Designing a minibinder against an archaeal Lrp/AsnC family transcriptional regulator

Target sequence: MMTMGSDMEQALTALYGEDQVAAVITLKVDTKEADRIATEIAKFDVVYDVYLVTGDTDIVAKARFKNYKGLKDFVLSSLAPISGIKDTKTLMVVTTYKEGGQSRAQS

Starting binder sequence: SPNKKKIKKQSKKLDKLLDEFDKEIKKDNDEKAEKILKEIIKLIMELFKRLKKEDDEEAEKEMKKLKEILLELYMIVLEKEFKKKKQ

Predicted structure:
Amino acid sequence: MMTMGSDMEQALTALYGEDQVAAVITLKVDTKEADRIATEIAKFDVVYDVYLVTGDTDIVAKARFKNYKGLKDFVLSSLAPISGIKDTKTLMVVTTYKEGGQSRAQS
Amino acid sequence: SPNKKKIKKQSKKLDKLLDEFDKEIKKDNDEKAEKILKEIIKLIMELFKRLKKEDDEEAEKEMKKLKEILLELYMIVLEKEFKKKKQ
Repeated sequence: MMTMGSDMEQALTALYGEDQVAAVITLKVDTKEADRIATEIAKFDVVYDVYLVTGDTDIVAKARFKNYKGLKDFVLSSLAPISGIKDTKTLMVVTTYKEGGQSRAQS
Repeated sequence: SPNKKKIKKQSKKLDKLLDEFDKEIKKDNDEKAEKILKEIIKLIMELFKRLKKEDDEEAEKEMKKLKEILLELYMIVLEKEFKKKKQ
């Protein structure tokens, strides 16, 4: 079984610095369970946006973490135990251009 | 320069290891893929250290590429671990 050791998390921190880690997490879920699952995800302090969406995925969540270990722990220890999640994909945020209706260069 | 020659040699080794990692992941050979991943991480850190000694645009571009490679590998491993937990 392949597992992510602390070496990768330490390397990422060394290369990217100790700045906050942001991710967009998409989830495919059982349709009947979608409202329950989104409600459970919304309760996590690290999650600041949660949407039910149309298309190829069902739920989109935006989350922030102190470090890469925090992201790993959230996905594997907080999300994985929730029944009804079929699949998840984590999209790492490289650059934020605008968030919460605010941009860094509003001109 | 001697440092740039070492960087080029190590970059070729990295490309080969990345190809091997991709092959073992596709075979679902987690034990071998994990061993290769550890070598990749070590090599990326060595390359990054050497590139920091070069103070030019090419080195900055290569450092950015290394960061992106490591992040992609992180996402691949995380996704695979999630699937294992759901089984």

All structures here are computed, as is every verdict on whether binding rises, falls or holds; nothing is measured.

1. What would you expect the binder mutations Leu70→Ala/Tyr74→Thr to do to binding? They are predicted to weaken it, so the starting design remains the incumbent. In the binder's third helix, Leu70 rests against target Met8, Ala11 and Leu12, while Tyr74 contacts a broad hydrophobic patch and hydrogen-bonds to the backbone of target Tyr68 and Lys72. Alanine only grazes the surface, and threonine keeps part of the packing without those bonds. Either loss could be responsible.

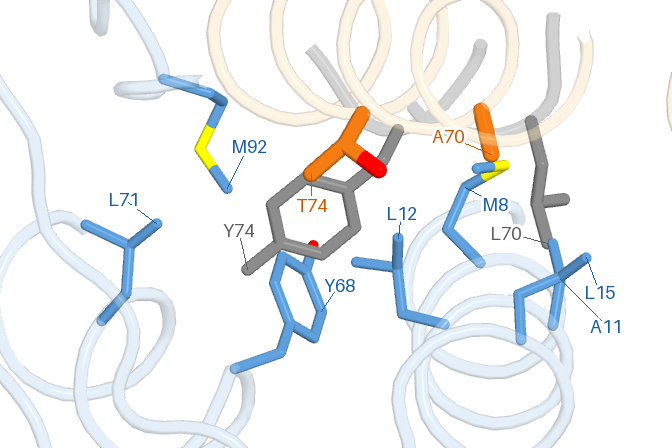
Leu70→Ala/Tyr74→Thr beside target Met8, Leu12, Tyr68 and Met92, with old side chains gray, new ones orange and target residues blue. These views use one predicted model apiece and draw its polar contacts as dashes; the discussion ignores those that don't recur across predictions.

2. Does Glu34→His/Lys83→Glu weaken the interaction? No, it is predicted to be essentially unaffected, and the incumbent stays. In the second helix, His34 gains packing on target Met2 and a hydrogen bond to the Thr3 backbone. In the third, Glu83 brings a negative charge near target Asp87, which lysine only brushed. The effects may cancel, or both may be small.

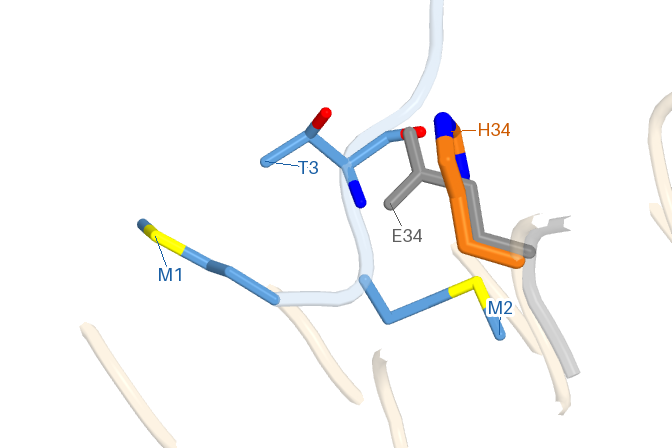
Glu34→His beside target Met1, Met2 and Thr3.

3. Does the Glu79→Asp variant show enhanced affinity over the incumbent? No, predicted affinity is comparable, and the mutation is not kept. The shorter third-helix side chain gives up a salt bridge to target Lys89 but also escapes the like charge of target Asp87, plausibly an even trade.

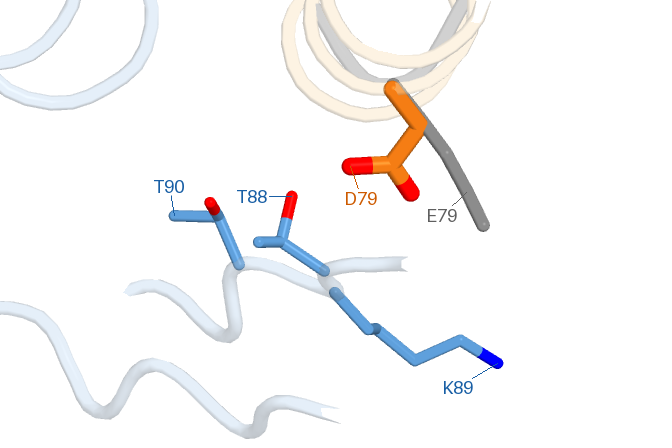
Glu79→Asp beside target Thr88, Lys89 and Thr90.

4. How would you expect Leu37→Tyr/Leu78→Ala to affect binding? It probably weakens it greatly, according to the prediction. Tyr37, in the second helix, keeps the contact with target Met8 and adds Met2. Ala78, in the third, abandons the leucine's packing against target Lys72, Val75, Leu76 and Thr90, and binder Tyr74 loses a hydrogen bond. The vacated space is the likelier cause, though neither mutation is tested alone.

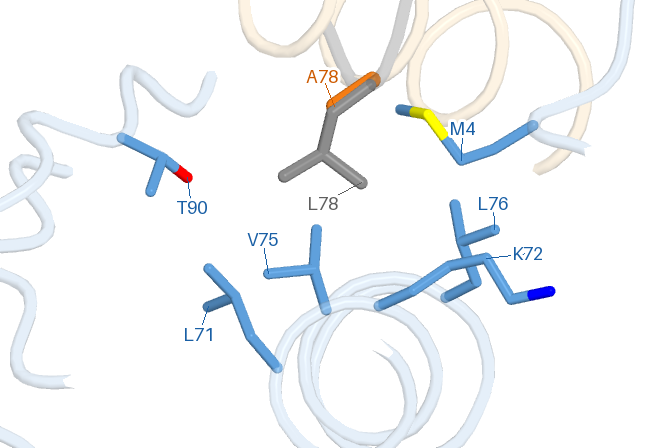
Leu78→Ala amid target Leu71, Lys72, Val75, Leu76 and Thr90.

5. Does Met45→Phe/Met75→Glu loosen the complex? No, it is predicted to tighten, and this design becomes the incumbent. Phe45, in the second helix, adds target Ala14 to the methionine's contacts with Ala11 and Leu15. Glu75, in the third, lies along the target strand from Thr90 to Met92 and hydrogen-bonds to the Met92 backbone. A carboxylate suits an exposed backbone NH, and a ring suits a hydrophobic helix face, so both may contribute.

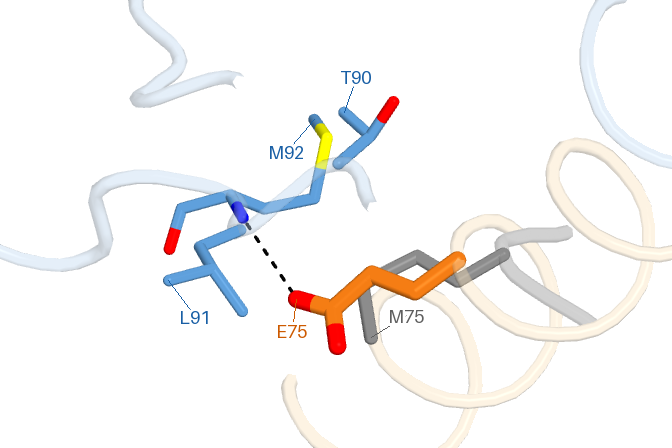
Met75→Glu beside target Thr90, Leu91 and Met92.

6. Is affinity enhanced in the Leu71→Val/Glu75→Lys variant? No, predicted affinity is diminished. The shorter Val71, in the third helix, still touches target Met92 but no longer reaches Leu12. Lys75 loses both the packing and the backbone hydrogen bond at target Met92. This design cannot separate the two costs.

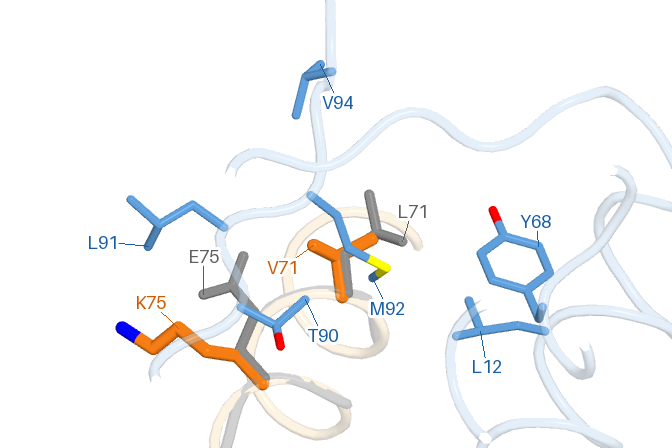
Leu71→Val/Glu75→Lys near target Leu12, Thr90, Leu91 and Met92.

7. What should Lys67→Leu do to binding, if anything? It is expected to weaken it sharply. The third-helix lysine lies against target Tyr16, whereas leucine finds no lasting partner. Binder Ile25 and Leu78 also lose contacts, with target Met4 and Thr90 respectively. Reach may matter more here than hydrophobicity, although the size of the drop suggests a wider shift in the fit.

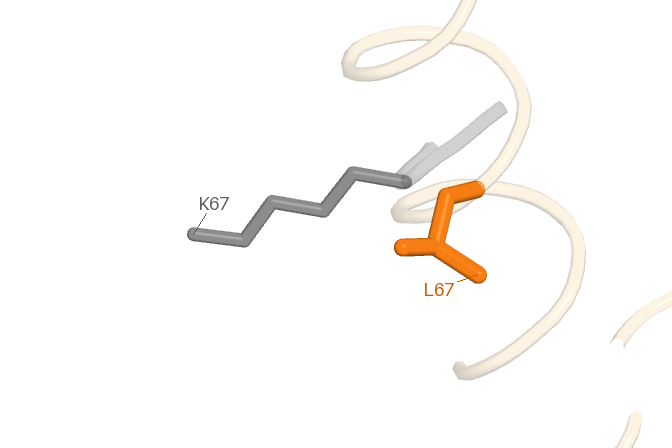
Lys67→Leu, with the old binder laid onto the new pose and no target residue close enough to be drawn.

8. Does Glu34→Gln/Phe82→Lys weaken the interaction? Yes, in the model it does. Gln34 replaces a like-charge encounter with target Asp7 by a hydrogen bond, and Lys82, late in the third helix, forms a salt bridge with target Asp87 and hydrogen bonds with Thr88. However, the phenylalanine's packing against target Val75, Leu79, Ala80 and Ile85 disappears. The polar gains probably cannot repay uncovering that hydrophobic pocket.

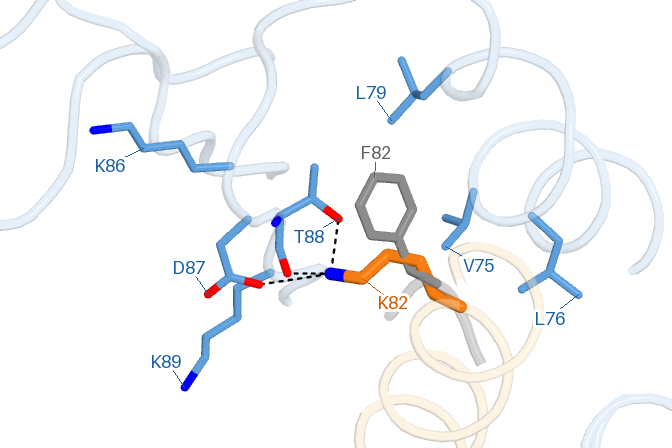
Phe82→Lys near target Val75, Leu79, Asp87 and Thr88.

9. Does the Leu71→Phe/Glu79→Asp variant bind more tightly than the incumbent? Yes, predicted affinity is enhanced, and both mutations are carried forward. Phe71 keeps the leucine's contacts with target Leu12 and Met92 and extends to Tyr68 and Val94. Asp79 moves clear of target Asp87, pairs with Lys89 and hydrogen-bonds to the Thr90 backbone. Its neutral showing in design 3 points toward the ring, but it makes different contacts here and may also help.

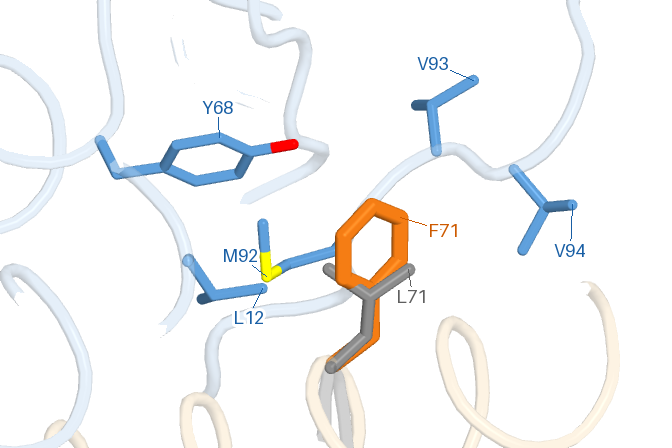
Leu71→Phe amid target Leu12, Tyr68, Met92 and Val94.

10. What effect would you expect from Lys38→Gly? Probably weaker binding, the computation says. The second-helix lysine rests against target Asp7, and glycine has no side chain to take its place. Binder Ile41 also loses touch with target Ala11. Removing a positive charge beside an acid may hurt, as may glycine's tendency to destabilize helices.

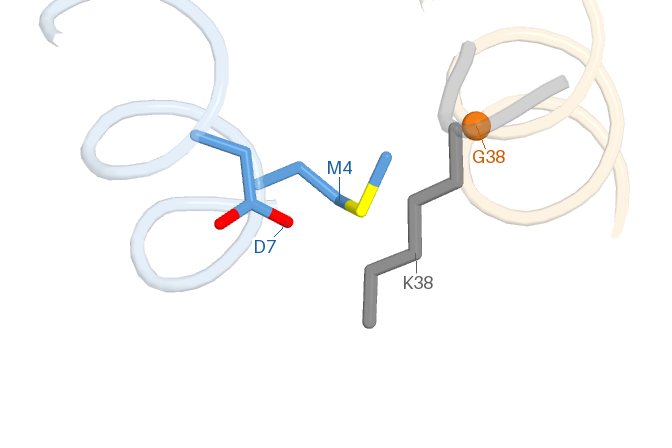
Lys38→Gly near target Met4 and Asp7.

11. Does Phe48→Ile weaken the interaction? No, the modelled interaction tightens, making this the new incumbent. The second-helix phenylalanine touches target Leu15 and Tyr16, while isoleucine keeps only Leu15. No new contact appears, so the contacts do not explain the gain.

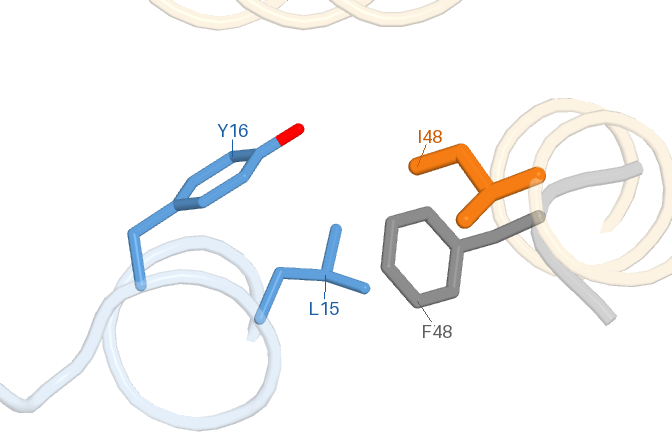
Phe48→Ile beside target Leu15 and Tyr16.

12. Does the Phe71→Leu variant show enhanced affinity? No, predicted affinity is greatly diminished. Leucine still meets target Leu12, Tyr68 and Met92 and picks up Tyr16, but it loses Val94. Binder Ile25 and Ala33 also slip off target Met4. This lone reversal supports the phenylalanine's role in design 9, perhaps because a broad, rigid ring fills the patch better than leucine or valine.

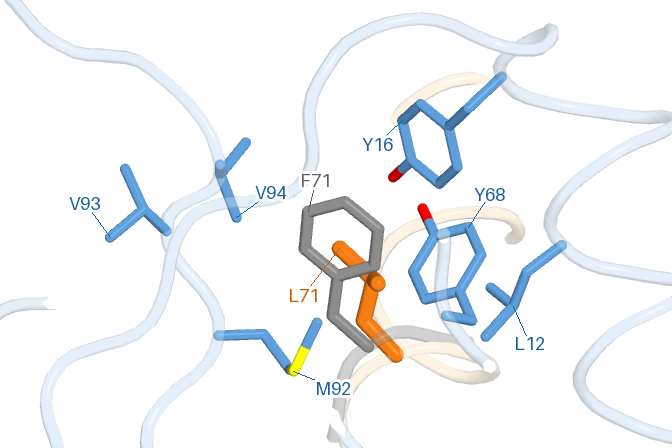
Phe71→Leu amid target Leu12, Tyr16, Tyr68, Met92 and Val94.

13. What would you expect of Glu75→Lys on its own? Much weaker binding is predicted. As in design 6, lysine stays against target Thr90 and Leu91 but lets go of Met92. Its ammonium group cannot accept a hydrogen bond from a backbone NH, which likely explains why glutamate suits this strand better.

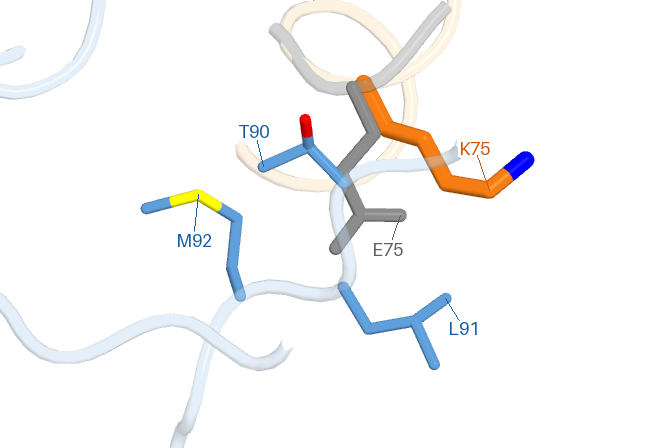
Glu75→Lys beside target Thr90, Leu91 and Met92.

14. Does Glu34→Asp loosen the complex? Yes, it is predicted to loosen considerably. Glutamate packs on target Met4 despite the nearby negative charge of Asp7. Aspartate instead touches target Met2 and hydrogen-bonds to Thr3, while binder Ile25 and Ala33 lose Met4 as well. The target's N-terminal segment seems to rearrange, and the new bonds apparently do not make up for the hydrophobic packing this incumbent has there.

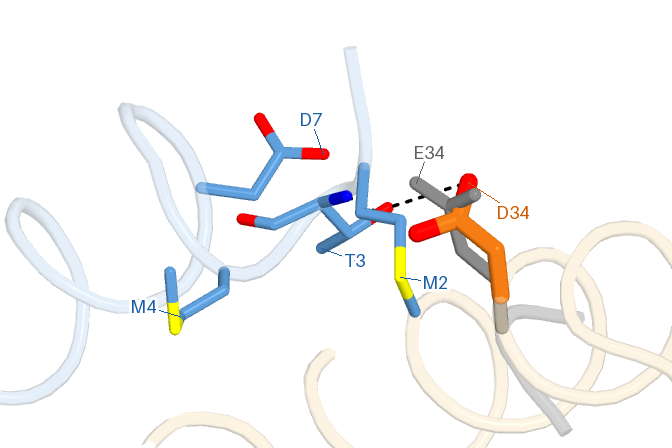
Glu34→Asp near target Met2, Thr3, Met4 and Asp7.

15. Is affinity enhanced in the Phe21→Glu/Phe82→Gln variant? No, computed affinity falls steeply. In the first helix, Glu21 scarcely reaches target Met4, against which the phenylalanine rests. Gln82 hydrogen-bonds to the backbone of target Val75 but gives up Leu79, Ala80 and Ile85. The result echoes design 8, though either missing ring could account for it.

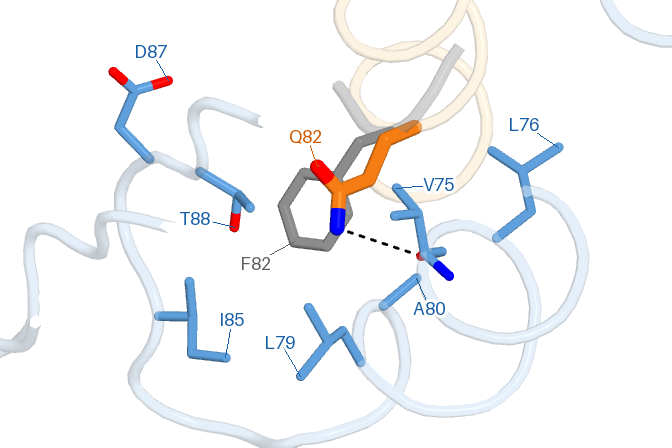
Phe82→Gln near target Val75, Leu79, Ala80, Ile85 and Thr88.

16. How should Glu34→Lys/Leu70→Ala affect binding? It is expected to weaken it severely. Lysine might seem a natural partner for target Asp7, yet it forms no salt bridge and only skims Met1 and Met2. Binder Phe21, Ile25 and Ala33 all lose target Met4, and Ala70 gives up firm contact with target Met8 and Leu12. Both mutations thin the hydrophobic packing, and their shares are unknown.

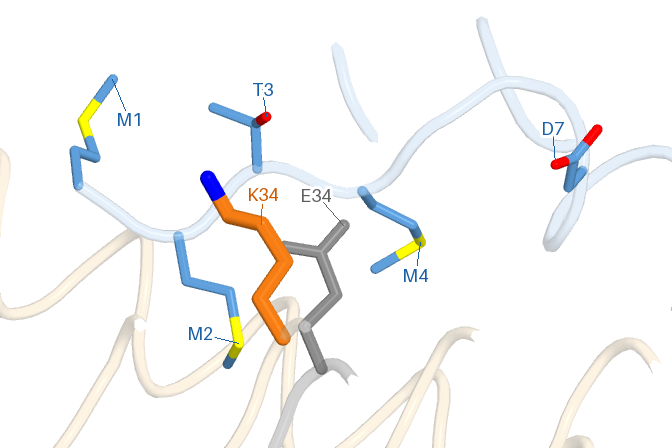
Glu34→Lys near target Met1, Met2, Met4 and Asp7.

17. Does Phe45→Met/Glu81→Arg weaken the interaction? Yes, by a large predicted margin. Met45 loses target Ala14. In the third helix, Arg81 keeps target Leu76 and adds Met2, but forfeits the glutamate's hydrogen bond to the backbone of target Gly5. An acid generally suits the exposed NH groups at the start of a helix, so the charge reversal may matter, as may the missing ring.

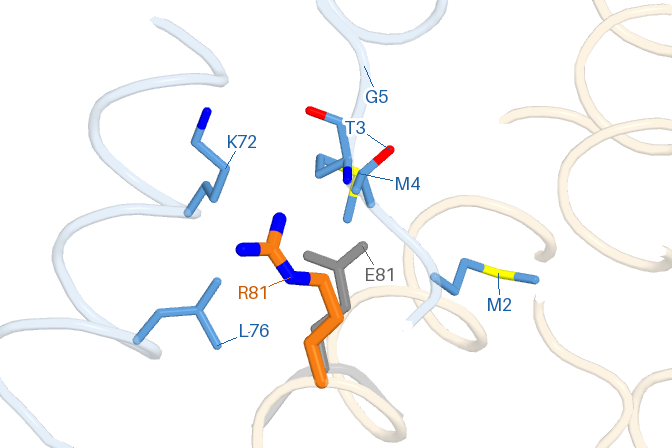
Glu81→Arg near target Met2, Gly5 and Leu76.

The best design overall is design 11, which carries Met45→Phe/Phe48→Ile/Leu71→Phe/Met75→Glu/Glu79→Asp. It has a confidently modelled interface and is predicted to bind far better than the starting design.

Final binder sequence: SPNKKKIKKQSKKLDKLLDEFDKEIKKDNDEKAEKILKEIIKLIFELIKRLKKEDDEEAEKEMKKLKEILFELYEIVLDKEFKKKKQ

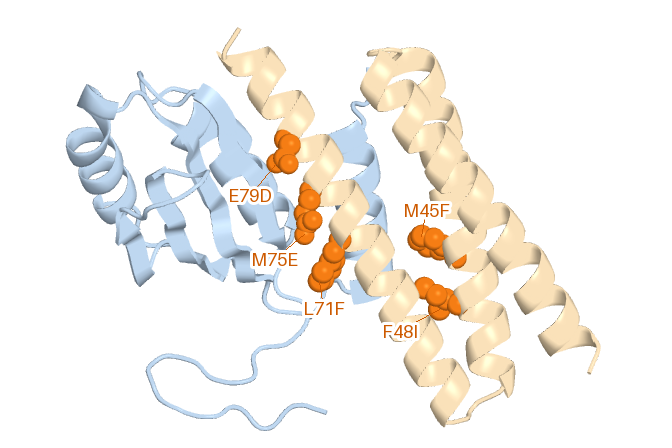
The whole final complex, with the target pale blue, the binder pale orange and the side chains that differ from the start as orange spheres.

The predictions favor a binder whose third helix lays large hydrophobic side chains along the target. Binder Leu70, Phe71 and Tyr74 cover the patch around target Met8, Leu12, Tyr68 and Met92, binder Leu78 meets target Lys72 and Leu76, and binder Phe82 fills the pocket around target Val75, Leu79 and Ile85. The evidence is most direct for Phe71, since the others change only in pairs. From the second helix, Phe45 and Ile48 cover target Leu15, with isoleucine preferred to the larger ring at position 48.

Around this core, the predictions favor hydrogen-bond acceptors facing the target's backbone, chiefly binder Glu75 at target Met92 and, less certainly, binder Asp79 and Glu81 at target Thr90 and Gly5. They also favor keeping binder Lys67 beside target Tyr16 and Asp19, binder Lys38 on the helix facing target Asp7, and binder Phe21, Ile25 and Glu34 around target Met4. They disfavor shrinking the core side chains, putting lysine at position 75, aspartate at 34 or glycine at 38, and trading hydrophobic packing for extra polar contacts.